The target was a CENP-V/GFA domain-containing protein from Alphaproteobacteria.

Target sequence: MPKFSGSCLCGKIKLRGNGNINVSPNCHCADCRRATGAVYATMLFITEDQVEIEGTPSTFHHKSDRGSDMEKCFCSNCGSQVFGRNSSRPGILSLRAGIIDQTELINPTVNVFLSSKVTSTPINNQLPAYDKMPN

Starting minibinder sequence: GGFSDDEFFSAQLKALRILLKKSGNDMTEEEVRKWVEEKGLSADEVMAMIYYFMFDVDMTAEDFKEVNKKLEELRELAKKKAEQH

Co-folded model of the target and the binder:
Amino acid sequence: MPKFSGSCLCGKIKLRGNGNINVSPNCHCADCRRATGAVYATMLFITEDQVEIEGTPSTFHHKSDRGSDMEKCFCSNCGSQVFGRNSSRPGILSLRAGIIDQTELINPTVNVFLSSKVTSTPINNQLPAYDKMPN
Amino acid sequence: GGFSDDEFFSAQLKALRILLKKSGNDMTEEEVRKWVEEKGLSADEVMAMIYYFMFDVDMTAEDFKEVNKKLEELRELAKKKAEQH
Repeated sequence: MPKFSGSCLCGKIKLRGNGNINVSPNCHCADCRRATGAVYATMLFITEDQVEIEGTPSTFHHKSDRGSDMEKCFCSNCGSQVFGRNSSRPGILSLRAGIIDQTELINPTVNVFLSSKVTSTPINNQLPAYDKMPN
Repeated sequence: GGFSDDEFFSAQLKALRILLKKSGNDMTEEEVRKWVEEKGLSADEVMAMIYYFMFDVDMTAEDFKEVNKKLEELRELAKKKAEQH
């Protein structure tokens, strides 16, 4: 099981994890763009029991378009978003890929919410891309 | 089309079945196979659906771990096939 680590910009929030990352979406939705300040968010999905978090993130609570309870967790000192939670997937964290020290573990698997993609954002055409299920 | 190993396709169908059940479609593996064949889905298209479903469907951490285990099996099968070429 690969080990990994990460932190917010100021270092007050740290994470250490142990596990394979098999699901990593690039999310182009407006919520992710506004929350990160980037033109899309790359996430690494992992179960909470594989990650130890040091420090106390602040949490912004909101609803998704589908009505699930969303948590966007960030450092109140430096502003870095570190992970999120979704009530439709309890016990699964969406780690913000940009805080991870072992960058070789950052391998996106899918682009989602493609209709919200900023036109000028290039994407890897080898990855699948969705707004909804193919068919 | 696009499969050269029934073992790989079978593993894909097992993963897809779990995810379809979580999306409200309780199908046997044989029913999933027929559905995939009827739609004319390639191996790449089935993998794309699996990754999208992992993003999109409601699931527990236990379900996520189960599908992740299938994804790791698929990775190992693909690696073995590439080494045999």

Every structure and every effect on binding described here was computed, not measured by experiment.

## Ala61→Arg

Binder Ala61, in helix 4, made a backbone hydrogen bond to the target's Pro90 and lay against Gly91. Our model estimated that Ala61→Arg diminished binding, and the starting design remained the parent. Arginine only grazed those two residues, suggesting that a long side chain prevented the close approach that alanine allowed.

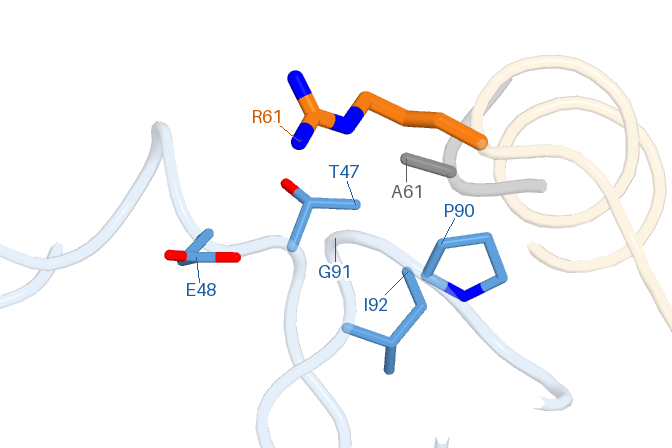
Ala61→Arg near target Pro90 and Gly91, with the old side chain gray, the new one orange and target residues blue. Here and below, any dashes link polar atoms that lie close in one sampled model; the description keeps to bonds found in a majority of the models.

## Phe53→Asp and Phe55→Ser

In binder helix 3, Phe53 touched the target's Met133, while Phe55 rested on Pro25, Val112 and Phe113. With both substitutions, the predicted association deteriorated sharply, and the parent was kept. The mutant could not be placed reliably on the target. Stripping two aromatic rings from a hydrophobic surface was a plausible cause, though their shares could not be separated.

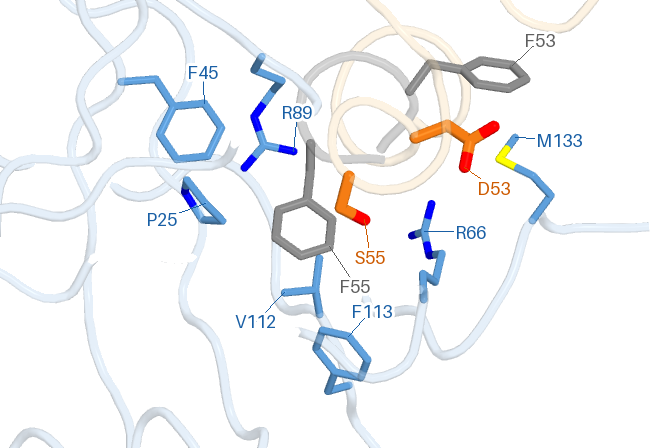
Phe53→Asp and Phe55→Ser, overlaid on the parent's pose, near target Pro25, Val112, Phe113 and Met133.

## Phe55→Arg

Binder Phe55, on the target's Pro25, Val112 and Phe113, was next replaced alone. Phe55→Arg was predicted to bind far more loosely than the parent and was dropped. No dependable arrangement of the complex emerged. Arginine's broad, strongly hydrated guanidinium group may have been hard to accommodate on this nonpolar patch.

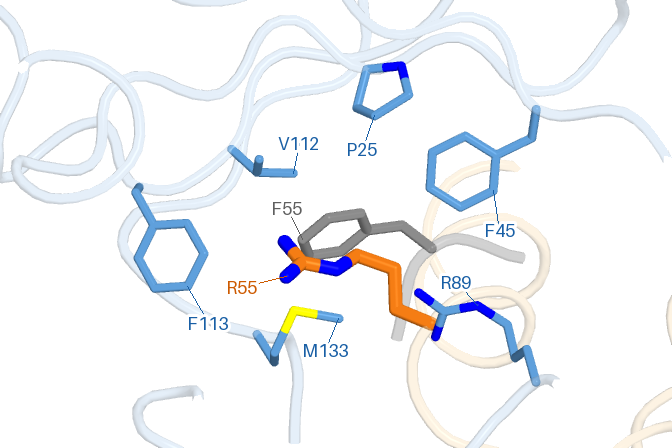
Phe55→Arg near target Pro25, Val112 and Phe113.

## Met59→Trp

Binder Met59, in the loop between helices 3 and 4, shared a backbone hydrogen bond with the target's Ser88. Met59→Trp yielded a much looser binder in the model and was discarded. Its position on the target was uncertain, but a rigid indole might have crowded the two backbones apart.

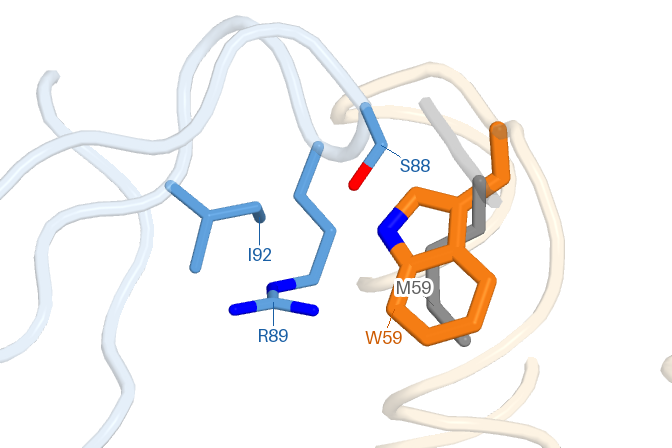
Met59→Trp near target Ser88, Arg89 and Ile92.

## Val57→Pro and Arg75→Ile

Val57, in the same binder loop, brushed the target's Arg89, and Arg75 in helix 4 hydrogen-bonded to the target's Asn22. With both substitutions in place, predicted binding fell steeply, so neither was kept. The model found no convincing complex. Proline could have distorted the loop, and isoleucine could not supply arginine's hydrogen bond; either might have mattered.

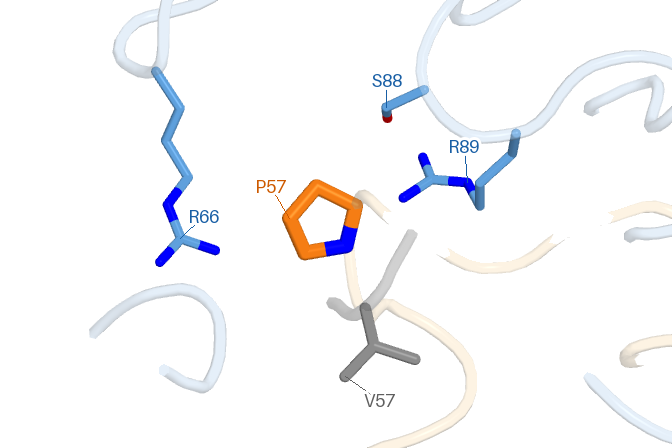
Val57→Pro near target Arg66, Ser88 and Arg89.

## Asp44→Lys and Asp58→Pro

Binder Asp44, in helix 3, had no lasting contact with the target, whereas loop residue Asp58 lay against the target's Ser88. Our model estimated that the pair boosted binding, and this mutant became the parent. Lys44 only skimmed the target's Gln126, and Pro58 stayed on Ser88. The target's Arg89 gained backbone hydrogen bonds from binder Met54 and Val57 and contact with Met59, while losing its bond to Phe55. Proline may have set the loop in a favorable shape, although its effect was not isolated.

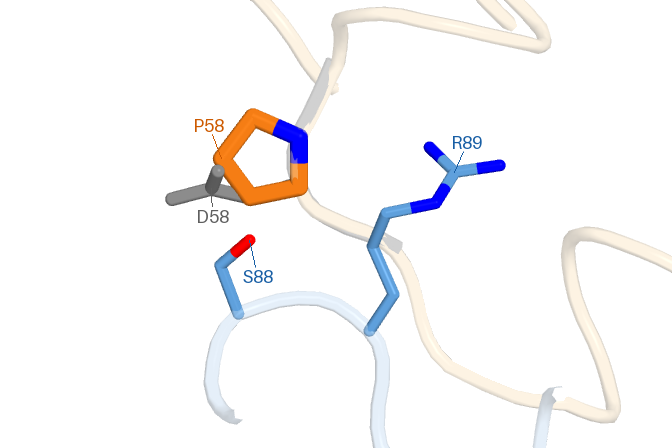
Asp58→Pro near target Ser88 and Arg89.

## Tyr51→Pro

Tyr51, within binder helix 3, covered the target's Thr109 and Val110. With Tyr51→Pro, the modelled association deteriorated greatly, and the parent stood. Proline touched only Thr109, and binder Ala48 and Met49 lost their contacts with the target's Tyr130. Besides removing a ring, proline probably disturbed the helix, since it has no amide hydrogen to donate.

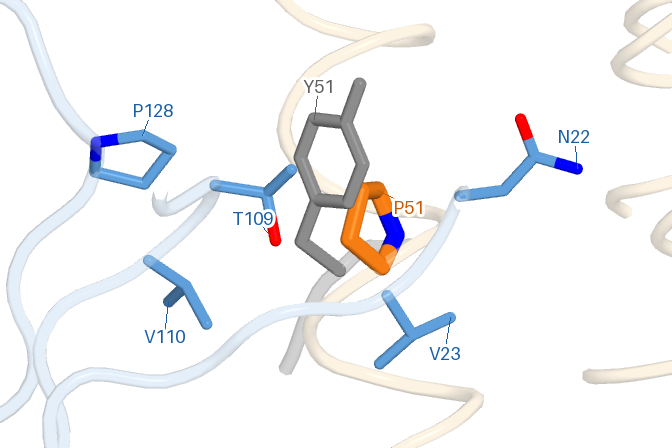
Tyr51→Pro near target Thr109, Val110 and Pro128.

## Tyr51→Met and Asn68→Arg

Binder Tyr51 lay on the target's Thr109 and Val110, and Asn68 in helix 4 lay on the target's Asn22. The double mutant was probably far looser than the parent, by prediction, and was set aside. Met51 retained both contacts. Arg68 reached the target's Asn20 backbone and Gln50, but binder Leu71 left Asn22 and Glu72 stopped resting on Asn20. The new hydrogen bonds may have cost helix 4 its fit, though losing the tyrosine ring could also have contributed.

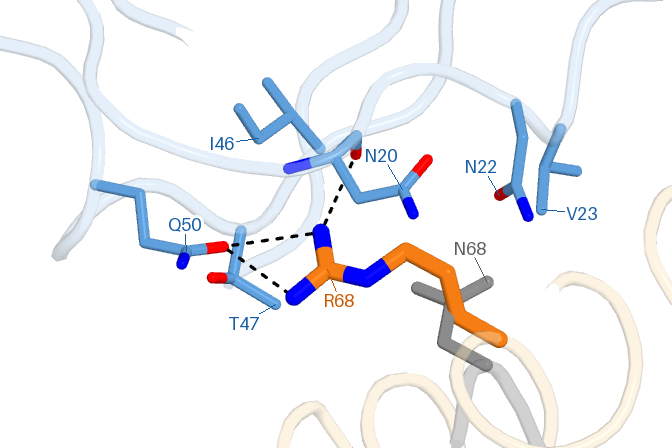
Asn68→Arg near target Asn20, Asn22 and Gln50.

## Met54→Tyr and Ala61→Tyr

Binder Met54, in helix 3, touched the target's Val23 and bonded through its backbone to Arg89; binder Ala61 adjoined the target's Pro90 and Gly91. Together the two tyrosines yielded a far looser predicted binder and were rejected. No binding mode could be trusted. Crowding seemed likely, consistent with arginine at position 61, but either ring could have caused it.

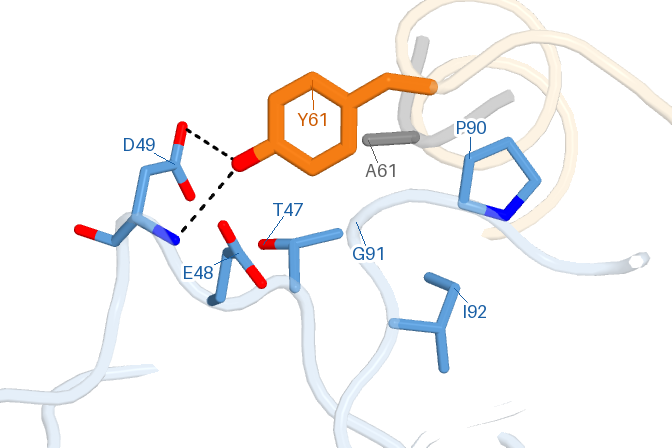
Ala61→Tyr near target Thr47, Pro90 and Gly91.

## Met54→Trp

Binder Met54, between the target's Val23 and Arg89, was then changed by itself. With tryptophan in place, computed binding fell sharply, and methionine was retained. Again the complex was ill defined. As both mutants with a ring here fared badly, the site probably suited a slender, flexible side chain.

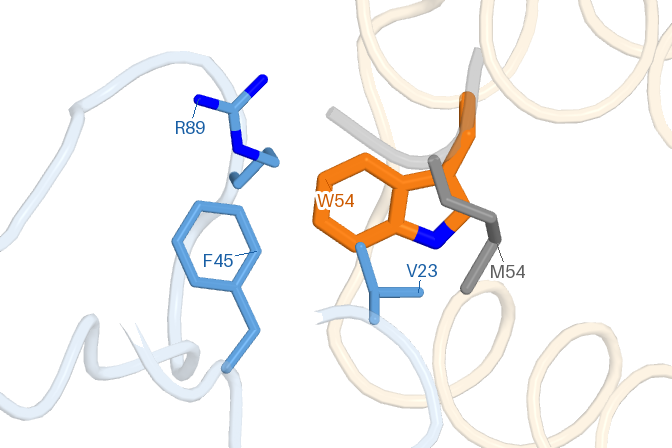
Met54→Trp near target Val23, Phe45 and Arg89.

## Ala11→Ile and Val57→Gly

Binder Ala11, in helix 1, made no regular target contact, and Val57 bonded through its backbone to the target's Arg89. Our model estimated that these substitutions left binding about unchanged, so the parent stayed. Ile11 remained uninvolved, and Gly57 kept the bond, which needed no side chain. Gains and losses elsewhere apparently balanced.

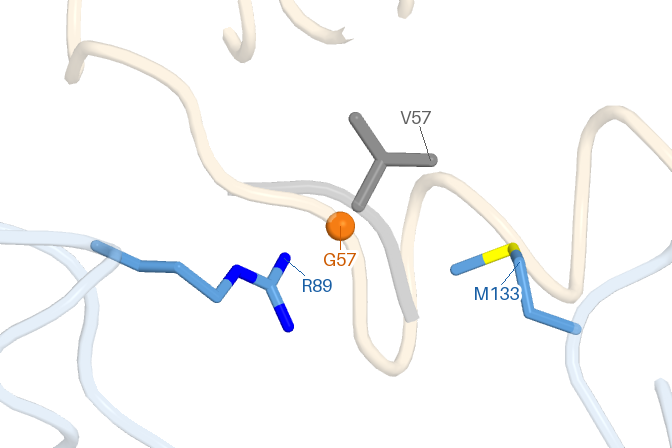
Val57→Gly near target Arg89 and Met133.

## Met49→Arg and Phe55→Val

Met49, in binder helix 3, touched the target's Met133 and made a backbone hydrogen bond to Tyr130. Binder Phe55 now covered the target's Pro25, Phe45, Val112 and Phe113. With both substitutions, the predicted association improved, and the mutant became the parent. Arg49 stayed against Met133 and hydrogen-bonded to the backbone of the target's terminal Pro134 and Asn135, while Val55 kept Pro25 and Phe45. Arginine's reach may have secured the target's tail, but the credit could not be divided. A ring at position 55 was evidently dispensable.

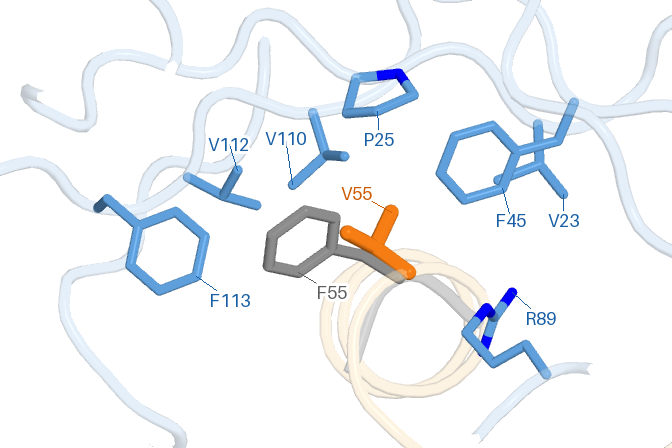
Phe55→Val near target Pro25, Phe45, Val112 and Phe113.

## Tyr52→Leu

Tyr52, in binder helix 3, spanned the target's Val112, Tyr130, Lys132 and Met133. Tyr52→Leu was probably indistinguishable from the parent in predicted binding and was not adopted. Leucine held only Tyr130 and Met133, which suggested that hydrophobic cover of these two residues was sufficient.

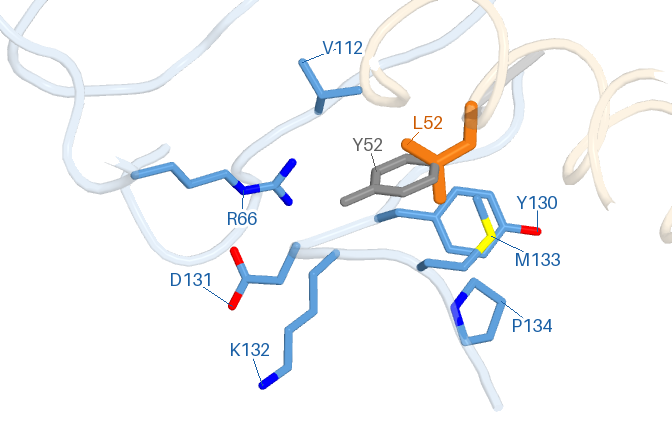
Tyr52→Leu near target Val112, Tyr130, Lys132 and Met133.

## Val57→Gly

Binder Val57 still met the target's Arg89 through a backbone hydrogen bond. Val57→Gly, applied alone to this parent, yielded a tighter predicted binder and was carried forward. The bond persisted, while in helix 3 Lys44 and Met47 reached the target's Pro128 as Ala48 left it, and Lys44 bonded to the target's Asn125 backbone. A more flexible loop may have let the helix resettle. The benefit seemed to depend on context, since it had not appeared alongside Ala11→Ile in the earlier parent.

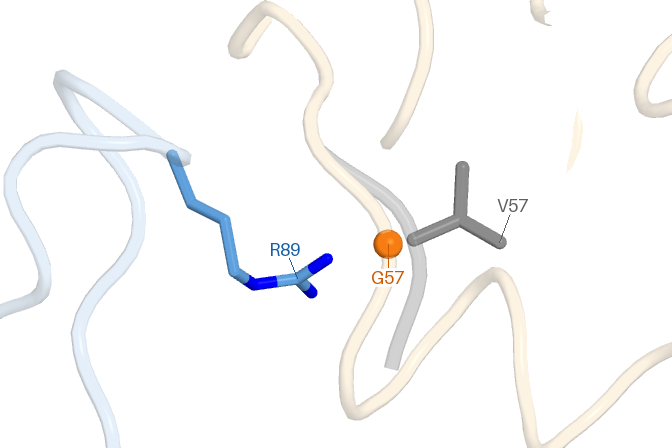
Val57→Gly beside target Arg89.

## Asn25→Lys and Glu72→Asp

Asn25, in a binder loop, had no consistent target contact; Glu72 in helix 4 touched the target's Asn20 and hydrogen-bonded to Asn22. With both substitutions in place, predicted binding fell, and the parent was kept. Lys25 stayed uninvolved and Asp72 bonded to both asparagines, but binder Lys44 and Met47 lost the target's Pro128. The local contacts did not explain the decline.

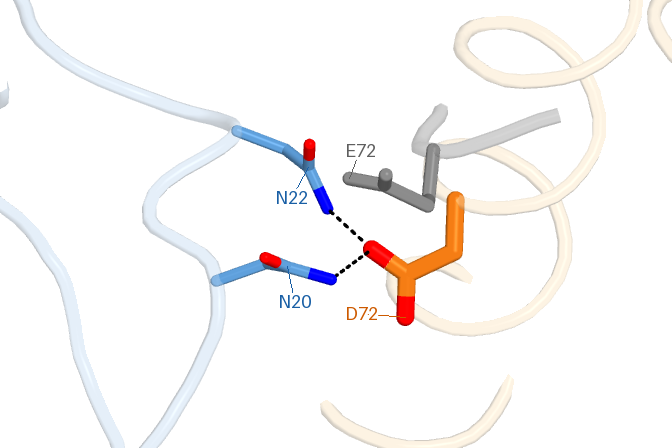
Glu72→Asp near target Asn20 and Asn22.

## Ala48→Gly and Asp56→Val

In binder helix 3, Ala48 lay lightly against the target's Pro128, Ala129 and Tyr130. Binder Asp56 touched the target's Phe113 and hydrogen-bonded to Tyr130 and, through backbone, to Arg66. Our model estimated that the pair diminished binding, and it was dropped. Gly48 remained peripheral, and Val56 kept only Phe113. The lost polar bonds were a likely cause, though glycine could also have loosened the helix.

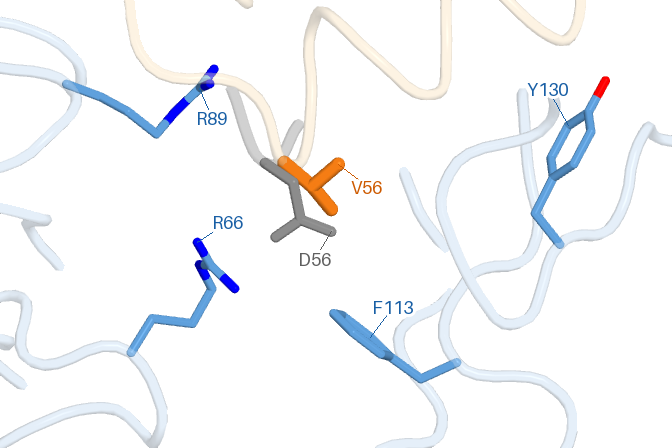
Asp56→Val near target Arg66, Phe113 and Tyr130.

## Arg49→Phe and Asp56→Asn

Binder Arg49 held the target's Pro134 and Asn135, and Asp56 engaged the target's Arg66, Phe113 and Tyr130. With these substitutions, the computed association deteriorated, leaving the parent in place. Phe49 made no stable contact, and Asn56 lost the bond to Tyr130. Releasing the target's tail, removing a negative charge near its Arg66, or both may have been responsible.

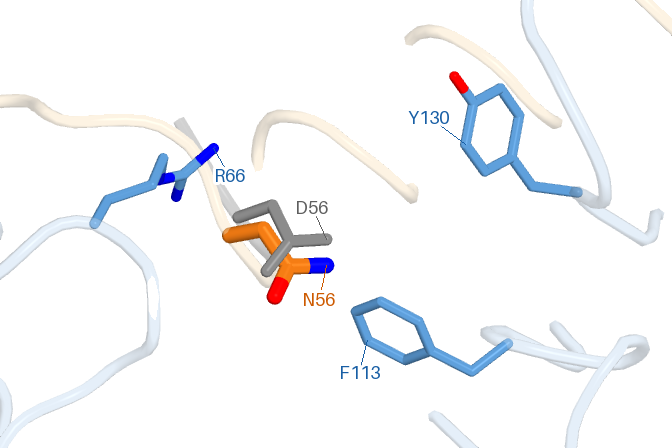
Asp56→Asn near target Arg66, Phe113 and Tyr130.

## Val55→Lys and Gly57→Trp

Binder Val55 rested on the target's Pro25, and the Gly57 backbone bonded to the target's Arg89. The double mutant was probably equivalent to the parent in predicted binding and was not taken forward. Lys55 lay along the target's Pro25, Phe45 and Val112, while Trp57 kept the backbone bond and leaned on the target's Arg66. Lysine's slim hydrocarbon stem may have served as a nonpolar contact, so charge alone was unlikely to explain the earlier result with arginine, although the parent and accompanying substitution differed.

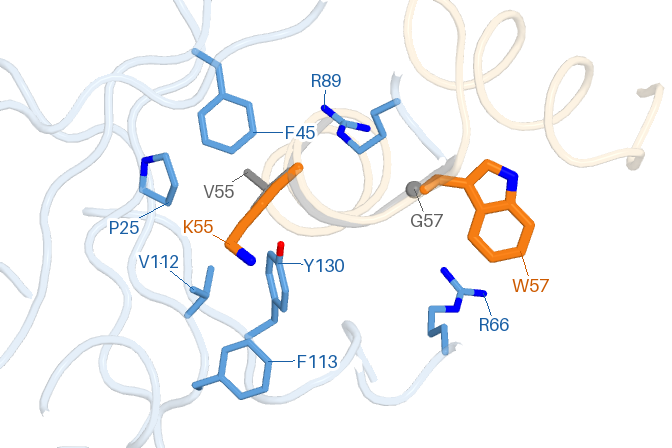
Val55→Lys and Gly57→Trp near target Pro25, Phe45, Arg66, Arg89 and Val112.

## Tyr51→Pro and Gly57→Lys

Binder Tyr51 by now touched the target's Val23, Thr109, Val110 and Pro128, and Gly57 bonded to the target's Arg89. These substitutions yielded a far looser binder in the model and were discarded. The mutant had no credible placement. Proline was the likelier cause, having been damaging alone, whereas position 57 had accepted even tryptophan.

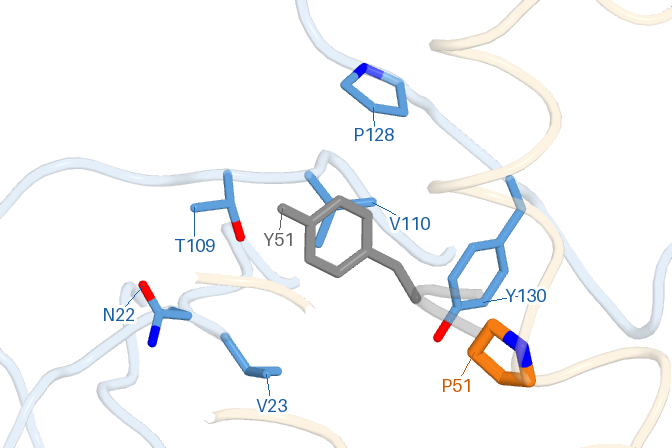
Tyr51→Pro, overlaid on the parent's pose, near target Val23, Thr109, Val110 and Pro128.

## What the predictions favored

The best design carried Asp44→Lys, Met49→Arg, Phe55→Val, Val57→Gly and Asp58→Pro. It had a confidently modelled interface and was predicted to bind far better than the starting design.

Final sequence: GGFSDDEFFSAQLKALRILLKKSGNDMTEEEVRKWVEEKGLSAKEVMARIYYFMVDGPMTAEDFKEVNKKLEELRELAKKKAEQH

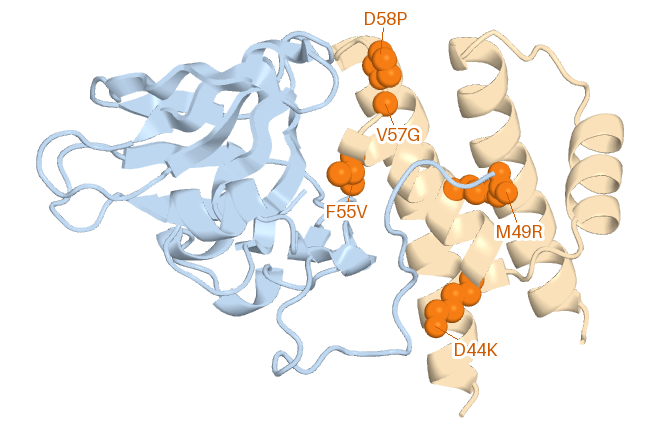
The final complex, with the target pale blue, the binder pale orange and the substituted side chains as orange spheres.

The predictions favored an interface built from binder helices 3 and 4 and their connecting loop. Helix 3 supplied Tyr51 over the target's Thr109 and Val110, tyrosine or leucine at 52 against Tyr130 and Met133, flexible Met54 on Val23, and a side chain with a nonpolar surface, such as valine, at 55 on Pro25. Around these, the model preferred binder Arg49 toward the target's tail and Asp56 near its Arg66 and Tyr130, although both were tested only in pairs.

The loop worked largely through backbone hydrogen bonds to the target's Ser88 and Arg89, and did best with Gly57, Pro58 and Met59. Helix 4 placed a small Ala61 against the target's Pro90 and Gly91, and polar Asn68 and Glu72 at Asn20 and Asn22. Its Phe64, on the target's Val23, Phe45 and Ile92, and its Lys65, salt-bridged to the target's Asp49, were never varied.

The predictions argued against proline at binder position 51, bulky side chains at 54, 59 and 61, and arginine at 55. They did not reward new contacts that came at the expense of the existing fit.